# Design review: a 68-residue minibinder against an antibiotic biosynthesis monooxygenase from Desulfobacterales

The target is an antibiotic biosynthesis monooxygenase from Desulfobacterales, and the sequence here may be a single domain of it.

Target sequence: MVGLELRILLEKEKRKEFLQAFDLLSKPQDKNDACVQKTLYENVGEDGRFIWVERWKDLKALKNYLISDHYRSLLGVIEVLGELEDMQLVEFKASFDH

The binder is a small protein of 68 residues, with strands that carry much of the interface and a helix that follows them.

Starting binder sequence: MKVKIYEIYETEVSLGDYTFYVRLSRIEDDKIYLVELYVARGSDPDKDEEIKEFIKENIDEVIEKVLS

Predicted starting complex, target first:
């Protein structure tokens, strides 16, 4: 399982709109099996710093998503409501099971 | 000079009604360090104060669960 991490700095006056937009974006799409989870998280020590995490079944599906209109739209939302600070692709391995 | 390979992990941990996204570093197999800690957010800004209070009251338990 692979992941996309987007670190986002919120534009201060847009917190309500930001949370609402990302809550809608986190809802599952019907019949899209490749993306398993999409979740917005906020840094516990710094208000307005967020990480958006998407979990995907495989890297091929994620790479196809990264060139899609859906991903372009996500980047557009981020640019309106904040600033994209960092983008990372990660691999979720069983090695972090406790 | 000894060189150690530091391992970085991303994991998700729940406590109560809250889910946390965690970045950990493991050094020398025995010590695990918390690098970044985030809490899942929904659309309701009225929960900002509730979430902050939960974190303030429970942060030690969250860290213990993450590091255990």
């Amino acid at each position: 399982m692979v992941g996309l991490e987007l670190r986002i700095l919120l534009e201060k006056e847009k917190r309500k709109e930001f949370l609402q937009a990302f809550d809608l974006l986190s809802k599952p799409q019907d019949k899209n099996d490749a993306c398993v989870q999409k979740t917005l998280y906020e840094n516990v020590g710094e208000d307005g710093r967020f990480i958006w995490v998407e979990r995907w079944k495989d890297l091929k599906a994620l790479k196809n998503y990264l060139i899609s209109d859906h991903y372009r739209s996500l980047l557009g939302v981020i640019e309106v409501l904040g600033e994209l600070e960092d983008m990372q692709l990660v691999e979720f391995k069983a090695s972090f099971d406790h | 000079m000894k060189v150690k390979i530091y391992e970085i992990y991303e994991t998700e941990v729940s406590l109560g009604d809250y889910t946390f996204y965690v970045r950990l570093s493991r050094i020398e197999d025995d010590k695990i360090y918390l690098v970044e800690l985030y809490v899942a957010r929904g659309s309701d800004p009225d929960k900002d104060e509730e979430i902050k209070e939960f974190i303030k009251e429970n942060i030690d338990e969250v860290i213990e669960k993450v590091l255990s």

The site on the target is mostly strand surface. Target residues Glu5, Arg7, Tyr41, Glu42, Asn43, Ile51 and Arg55 lie in strands, Val44 and Asp47 in loops, and Arg15 and Leu19 in a helix. It is a mixed surface: acids and bases sit close together, with greasy patches around Tyr41, Ile51 and Val44.

In the starting model, binder strand 3 runs along the target, where the backbones of Leu37 and Val39 hydrogen-bond with those of target Val44 and Glu42. Binder Tyr38 packs among target Tyr41, Glu42, Asn43 and Ile51. Binder Arg23 forms a salt bridge with target Glu5, and binder Arg41 forms one with target Glu42. The binder helix lies near target Arg15, Val44 and Asp47.

All structures and effects described here are computed, and none has been tested at the bench. Each mutant is compared with the parent, meaning the best design so far.

## 1. Y33P

This mutation replaces a loop tyrosine with proline. Predicted affinity increases, and the mutant becomes the new parent.

Neither Tyr33 nor Pro33 has a steady contact with the target, so any benefit is indirect. The modelled pose shifts. Binder Glu10 gains a salt bridge with target Arg55, and binder Arg23 now packs on target Tyr41 and Ile51. In exchange, binder Glu12 loses its hydrogen bonds to target Gln37 and Tyr41, and binder Phe20 no longer packs on Val44. Proline is more rigid than tyrosine and may favor a slightly different loop shape, but the contacts cannot confirm this.

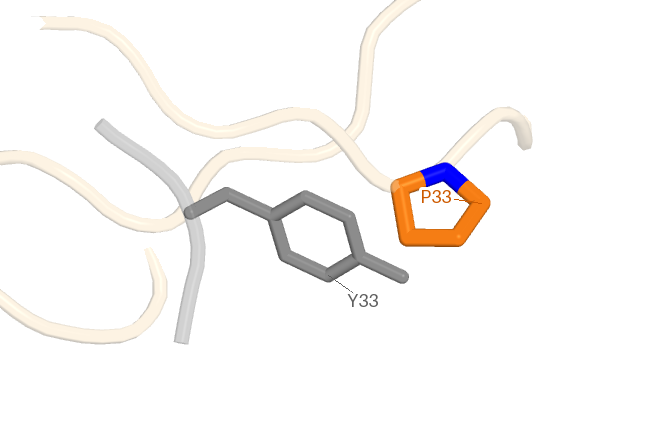
Close-up of Y33P, with the old tyrosine in gray, the new proline in orange and the old binder laid onto the new pose; target residues would be blue, but none is close enough to be drawn. In every panel, a dashed line is a polar contact in that particular model; the text goes by what most predictions agree on, which may be fewer bonds.

## 2. K52L and I55A

Both mutations are on the binder helix, facing the target's Val44 region. Together they are favored by the calculation, and the double mutant replaces the parent.

Lys52 forms salt bridges with target Glu42 and Asp47 and packs on Glu42 and Val44, but it also sits near the like charge of target Arg15. Leu52 gives up the charge interactions and keeps the packing on Glu42 and Val44. At position 55, the smaller alanine still packs on Val44, as isoleucine did, and nearby binder Ile59 now reaches Val44 too. A plausible reading is that a greasy side chain at 52 and a small one at 55 let the helix settle against Val44. The two changes were made together, so their shares are unknown.

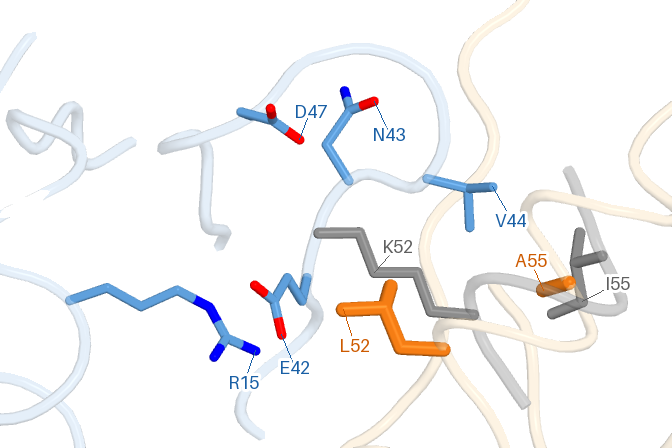
Close-up of K52L and I55A with target residues Arg15, Glu42, Asn43, Val44 and Asp47.

## 3. Y38F and R41Y

Here a strand 3 tyrosine loses its hydroxyl, and an arginine in the following loop becomes tyrosine. Predicted affinity decreases sharply, so the parent stays.

In the parent, Tyr38 hydrogen-bonds to target Arg7 and Asn43 and packs on Tyr41, Glu42, Asn43, Phe50 and Ile51. Arg41 forms a salt bridge with target Glu42 and packs on Leu19 and Leu40, while its backbone hydrogen-bonds with that of Leu40. For the mutant, the model cannot place either new side chain reliably, so there are no new contacts to interpret. What can be said is that phenylalanine cannot make the hydroxyl's hydrogen bonds and tyrosine cannot supply arginine's positive charge. Which loss matters more is not resolved.

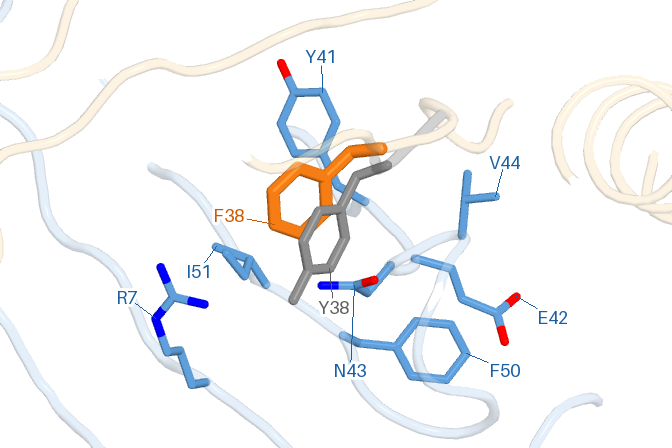
Close-up of Y38F with target residues Arg7, Tyr41, Glu42, Asn43, Val44, Phe50 and Ile51.

## 4. E10Q and K56L

One mutation neutralizes an acid on strand 1; the other swaps a helix lysine for leucine. The pair is strongly disfavored by the calculation, and the parent is kept.

Glu10 holds a salt bridge with target Arg55. Gln10 instead packs on target Val90 and Phe92 and hydrogen-bonds to the backbone of Glu91. Lys56 packs on Val44 and pairs with target Asp47, whereas Leu56 retains only the packing. The pose shifts as well: binder Glu12 regains contact with target Gln37 and Tyr41, while Arg23 loses its packing on Tyr41, and Tyr38 loses its hydrogen bond to Asn43 and its packing on Phe50. Each mutation removes a charge that had an opposite partner on the target, which probably contributes, though the two effects cannot be separated.

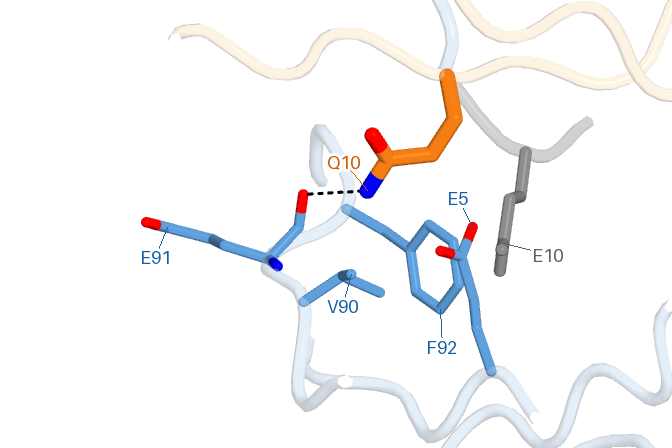
Close-up of E10Q, the old binder laid onto the new pose, with target residues Glu5, Val90, Glu91 and Phe92.

## 5. D48H

Position 48 is at the start of the binder helix. Changing its aspartate to histidine lowers predicted affinity by a large margin, and the parent remains in place.

Asp48 has no steady target contact in the parent. His48 does gain some, packing on and hydrogen-bonding to target Glu42, yet the surrounding interface rearranges. Binder Arg41 turns to target Phe22 and Asp23, while packing is lost between Arg23 and Tyr41, Tyr38 and Phe50, and Val39 and Val44. The bulkier histidine may push this end of the helix out of place; the contacts alone do not account for so large a drop.

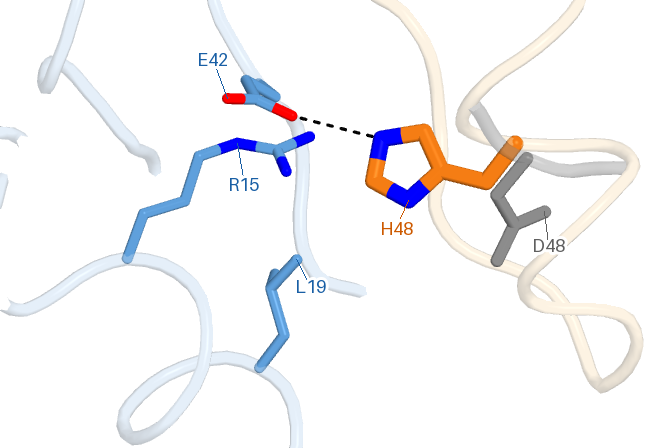
Close-up of D48H with target residues Arg15, Leu19 and Glu42.

## 6. R41K

This is a conservative-looking swap in the loop after strand 3, one positive side chain for another. It is heavily disfavored by the calculation, and the parent carries on unchanged.

Arg41 pairs with target Glu42 while packing on Leu19 and Leu40. Lys41 still packs on those leucines and keeps the backbone hydrogen bond with Leu40, but its salt bridge moves to target Asp23. The pose shifts toward target Leu89 and Val90, which binder Val3, Lys4 and Tyr6 now touch, and familiar packing by Arg23, Tyr38 and Val39 disappears. Positive charge alone therefore seems insufficient here: losing the Glu42 pairing is the likeliest cause.

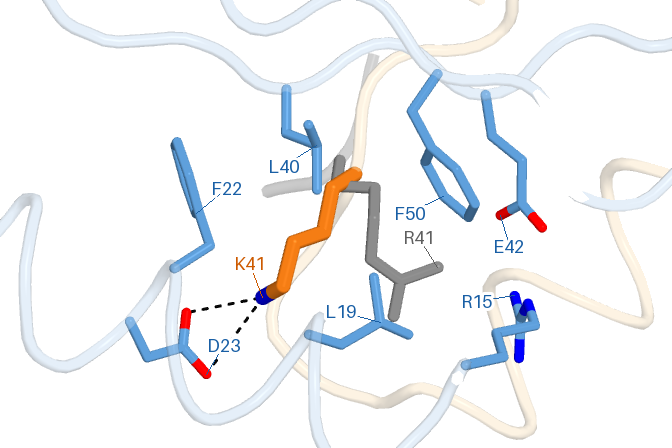
Close-up of R41K with target residues Arg15, Leu19, Phe22, Asp23, Leu40, Glu42 and Phe50.

## 7. R23W and R41N

Two arginines are replaced, one on strand 2 by tryptophan and one in the loop by asparagine. Predicted affinity falls far below that of the parent, which is retained.

Arg23 makes a salt bridge with target Glu5 and packs on Tyr41 and Ile51, although it also sits near the like charge of Arg7. Trp23 packs more widely, on Glu5, Tyr41, Ile51 and Val53, but has no charge to offer Glu5. Asn41 keeps the backbone hydrogen bond with Leu40 and packing on Leu19, and exchanges the Glu42 salt bridge for a hydrogen bond. Elsewhere, binder Glu49 loses its salt bridge with target Arg15. Added greasy contact does not appear to compensate for the missing charge pairs, but the mutant cannot say which arginine matters more.

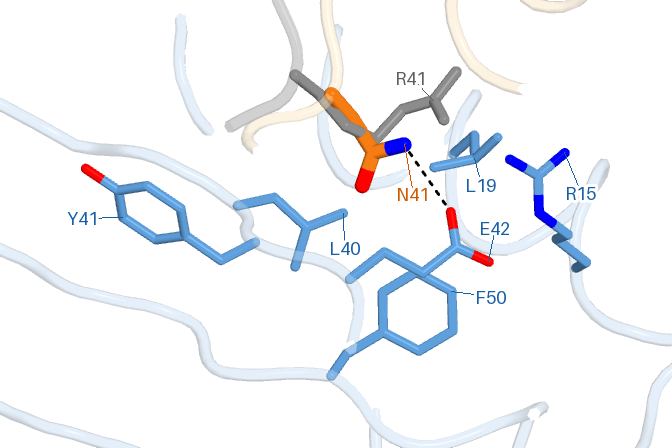
Close-up of R41N with target residues Arg15, Leu19, Leu40, Tyr41, Glu42 and Phe50.

## 8. I59Y

This helix mutation replaces isoleucine with a larger, aromatic tyrosine. Predicted affinity is essentially unchanged, and the parent stays as it was.

Both side chains pack on target Val44, and no other contact changes. Val44 appears to accept either a branched or an aromatic neighbor at this position.

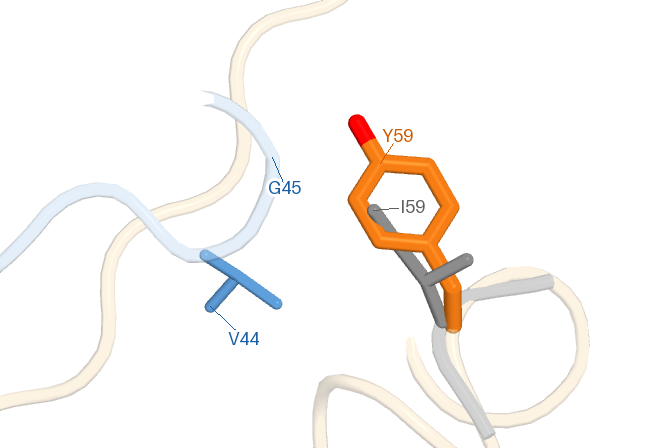
Close-up of I59Y with target residues Val44 and Gly45.

## 9. S25E and E49D

A strand 2 serine becomes glutamate, and a helix glutamate is shortened to aspartate. The calculation favors the pair, which becomes the new parent.

Ser25 has no steady target contact, whereas Glu25 forms a salt bridge with target Arg7. Asp49 keeps what Glu49 had: a salt bridge with target Arg15 and an uneasy closeness to the like charge of Glu42. Binder Glu36 gives up its own salt bridge with Arg7 and hydrogen-bonds to Asn43 instead, while Tyr38 loses its contacts with Arg7 and Phe50. The new acid facing Arg7 is the clearest gain and a reasonable explanation, but the mutations were not tested apart.

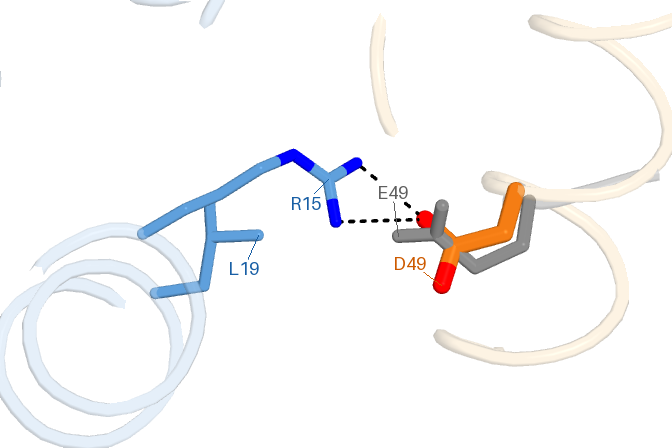
Close-up of E49D with target residues Arg15 and Leu19.

## 10. V3K and I59Y

This mutant puts a lysine in the binder's first loop and tyrosine at helix position 59. The calculation sees no real difference from the parent, which is kept.

Neither Val3 nor Lys3 steadily touches the target, and Tyr59 packs on target Val44 just as Ile59 does. Binder Glu36 loses its hydrogen bond to Asn43, apparently at little cost. A charge placed away from the interface has little to act on.

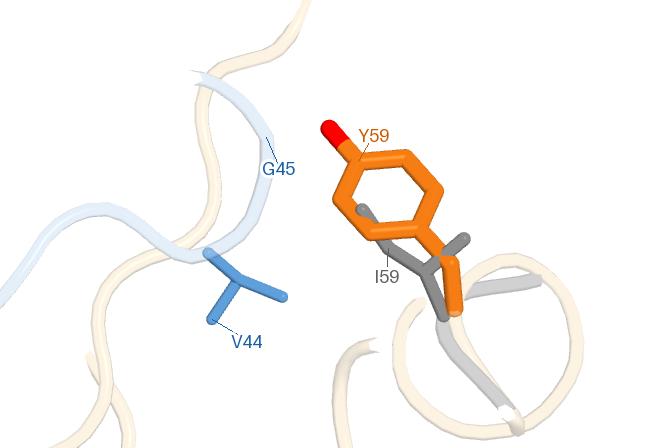
Close-up of I59Y, from the mutant that also carries V3K, with target residues Val44 and Gly45.

## 11. D49P and I59M

Proline replaces the helix aspartate, and methionine replaces isoleucine further along. Predicted affinity decreases, and the parent is retained.

Asp49 pairs with target Arg15; Pro49 makes no steady contact. Met59 still packs on Val44. Binder Arg41 also switches its salt bridge from target Glu42 to Asp23, and Leu52 stops packing on Glu42. The lost acid opposite Arg15 is a likely contributor, though methionine's effect is not isolated.

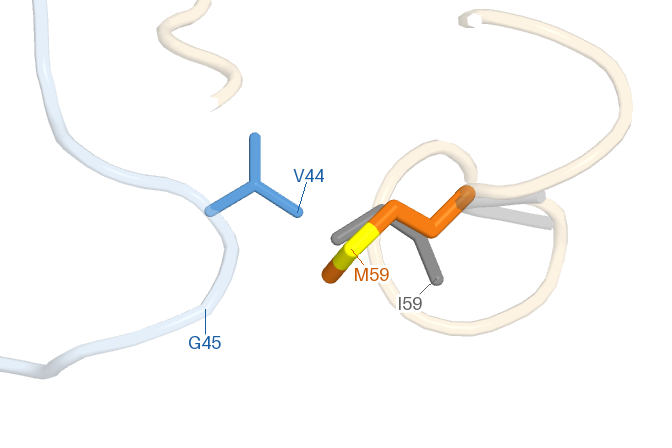
Close-up of I59M with target residues Val44 and Gly45.

## 12. R23L and Y38V

Both mutations lie on the binder's strands and exchange large polar side chains for smaller greasy ones. They are severely disfavored by the calculation, leaving the parent in place.

Leu23 still packs on target Tyr41 and Ile51 but loses the salt bridge with Glu5. Val38 packs on Tyr41 and Glu42 only, where Tyr38 also packs on Asn43 and Ile51 and hydrogen-bonds to Asn43. The pose shifts, and packing on Val44 by binder Val39 and Ile59 is lost. Reduced size and polarity at the center of the interface fit the result, without showing which position dominates.

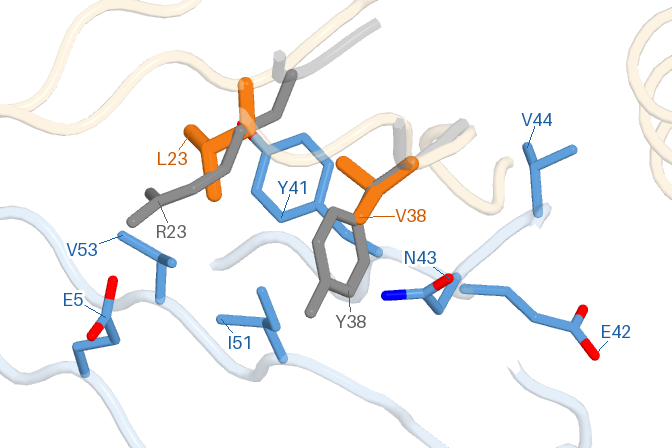
Close-up of Y38V and R23L with target residues Glu5, Tyr41, Glu42, Asn43, Val44, Ile51 and Val53.

## 13. I63V

Near the end of the helix, isoleucine is trimmed to valine. Predicted affinity stays level, and the parent does not change.

Neither side chain has a steady contact with the target, and the rest of the interface holds. The two residues are similar in shape and greasiness, so a flat result is unsurprising.

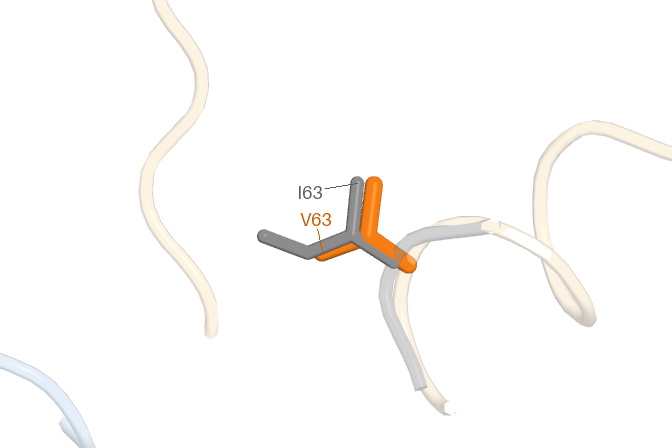
Close-up of I63V, with no target residue close enough to be drawn.

## 14. R23K and A55W

Strand 2 arginine becomes lysine, while the small alanine on the helix becomes tryptophan. The outcome is a large drop in predicted affinity, and the parent survives.

Lys23 keeps the salt bridge with target Glu5 but loses the packing on Tyr41 and Ile51. Trp55, despite its size, makes only marginal contact with Val44, on which Ala55 packs. Tryptophan may simply be too bulky for the space beside Val44, but lysine's poorer packing could also contribute.

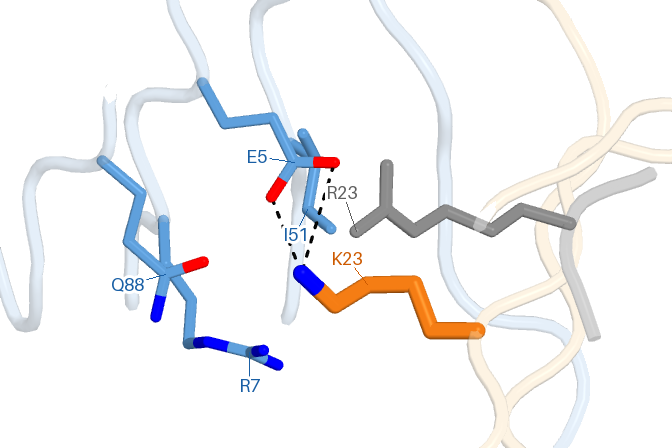
Close-up of R23K, the old binder laid onto the new pose, with target residues Glu5, Arg7, Ile51 and Gln88.

## 15. D49E and I59F

This mutant returns position 49 to glutamate and places phenylalanine at 59. The calculation rates it about equal to the parent, which is kept.

Glu49 retains both the salt bridge with target Arg15 and the nearby like charge of Glu42. Phe59 packs on Val44 as isoleucine does. Either acid seems able to serve Arg15, and the aromatic ring is tolerated, assuming the two changes do not mask each other.

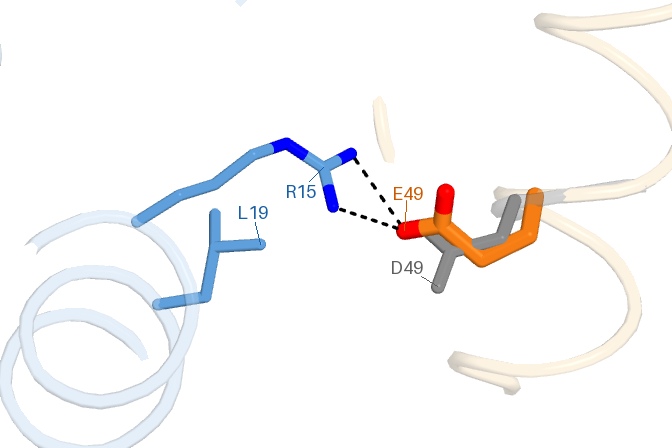
Close-up of D49E with target residues Arg15 and Leu19.

## 16. Y38L and L52I

Tyrosine on strand 3 becomes leucine, and leucine on the helix becomes isoleucine. Predicted affinity decreases, and the parent remains.

Leu38 still packs on target Tyr41, Glu42, Asn43 and Ile51 but cannot hydrogen-bond to Asn43. Ile52 keeps Leu52's packing on Glu42 and Val44. Binder Glu36 also loses its hydrogen bond to Asn43. The missing polar contacts with Asn43 offer a modest explanation, though a subtle effect of isoleucine's shape cannot be excluded.

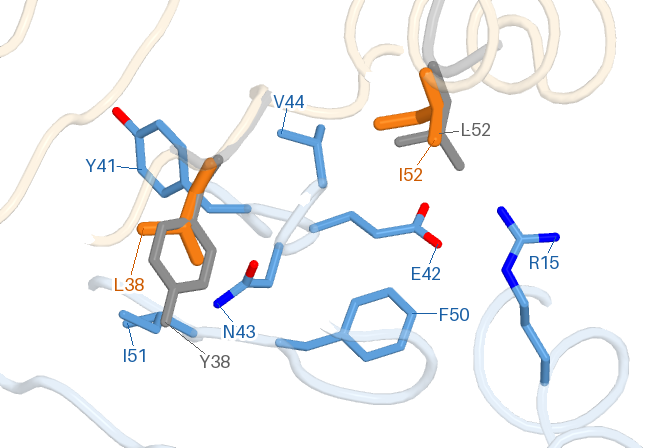
Close-up of Y38L and L52I with target residues Arg15, Tyr41, Glu42, Asn43, Val44, Phe50 and Ile51.

## 17. S43D

A loop serine is exchanged for a negatively charged aspartate. There is no meaningful change in predicted affinity, and the parent stands.

Neither residue has a steady target contact, and no contact is altered elsewhere. Without a partner in reach, the added charge has little to gain or lose.

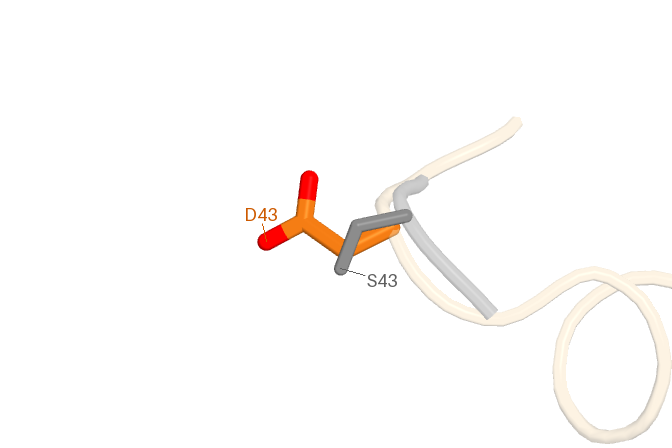
Close-up of S43D, with no target residue close enough to be drawn.

## 18. I5L and E10L

One greasy residue replaces another in the first loop, and the strand 1 glutamate becomes leucine. The pair is strongly disfavored by the calculation, so the parent is unchanged.

Leu5 gains packing on target Leu89 and Val90, where Ile5 only grazes Arg7. Leu10 packs on Phe92 but loses both the salt bridge with Arg55 and the packing on Tyr41. The pose shifts, costing Arg23 its packing on Tyr41 and Ile51 and Glu25 its salt bridge with Arg7. Removing the acid opposite Arg55 probably contributes, but I5L may help pull the binder toward Leu89 and Val90.

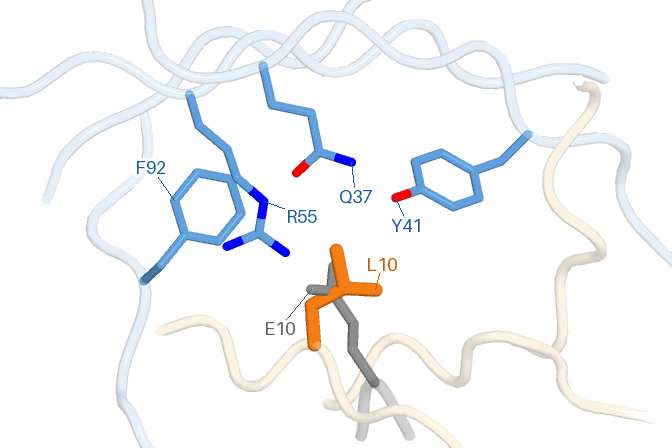
Close-up of E10L with target residues Gln37, Tyr41, Arg55 and Phe92.

## 19. R41V and L52V

Valine replaces both the loop arginine and the helix leucine. Predicted affinity decreases, and the parent is retained.

Val41 packs on target Leu19, Leu40 and Glu42 and keeps the backbone hydrogen bond with Leu40, but the salt bridge with Glu42 is gone. Val52 only skims Glu42 and Val44, on which Leu52 packs properly. Lost charge pairing at one site and lost reach at the other both fit the decline.

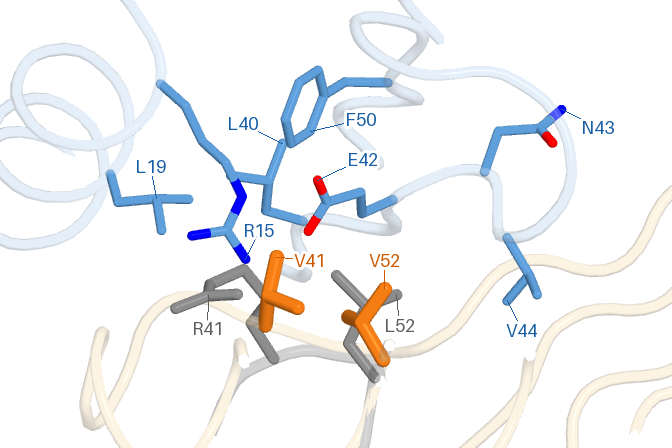
Close-up of R41V and L52V with target residues Arg15, Leu19, Leu40, Glu42, Asn43, Val44 and Phe50.

## The resulting design

The best design is the parent set by S25E and E49D, which also carries Y33P, K52L and I55A. Its predicted affinity is far higher than that of the starting binder, and its interface is modelled with confidence.

Final binder sequence: MKVKIYEIYETEVSLGDYTFYVRLERIEDDKIPLVELYVARGSDPDKDDEILEFAKENIDEVIEKVLS

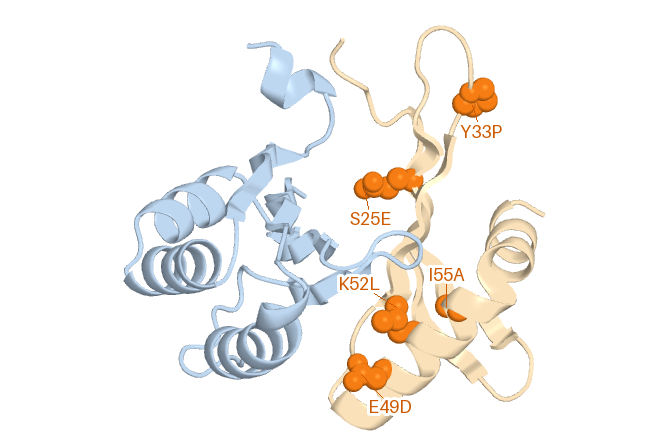
The whole final complex, with the target in pale blue, the binder in pale orange and the side chains that differ from the start shown as orange spheres.

## What this target wants from a binder

The predictions favor a binder that matches the target's charges while keeping a strand pressed along Glu42 and Val44. Position 41 gives the clearest lesson: arginine paired with target Glu42 is preferred, and even lysine alone is much worse. Tyrosine, asparagine and valine also do badly there, though always alongside another mutation.

Position 23 also appears to want arginine, which combines a salt bridge to Glu5 with packing on Tyr41 and Ile51. Tryptophan and leucine lose the first, lysine loses the second, and all three come in paired mutants that fare far worse. At position 38, tyrosine offers both size and a hydrogen bond to Asn43; phenylalanine, valine and leucine all accompany losses, again never alone.

Acids suit the positions facing target arginines: glutamate at 10 for Arg55, glutamate at 25 for Arg7, and either acid at 49 for Arg15. The evidence for each comes from combined mutations, so it is suggestive rather than settled.

On the helix, the Val44 patch favors leucine at 52 and a small alanine at 55, while tryptophan at 55 is a poor bet. Position 59 is forgiving: isoleucine, tyrosine and phenylalanine score alike. Lysine at 56 can both pack on Val44 and pair with Asp47, so it is worth keeping. Histidine at 48 is best avoided, even though the aspartate it replaces touches nothing steadily.

Changes at 3, 43 and 63, away from the target, have little predicted effect, yet Y33P shows that a residue without contacts can still matter through the pose. The main thing to avoid is trading a paired charge for more greasy surface: wherever that happens here, predicted affinity falls, with K52L, made together with I55A, as the notable exception.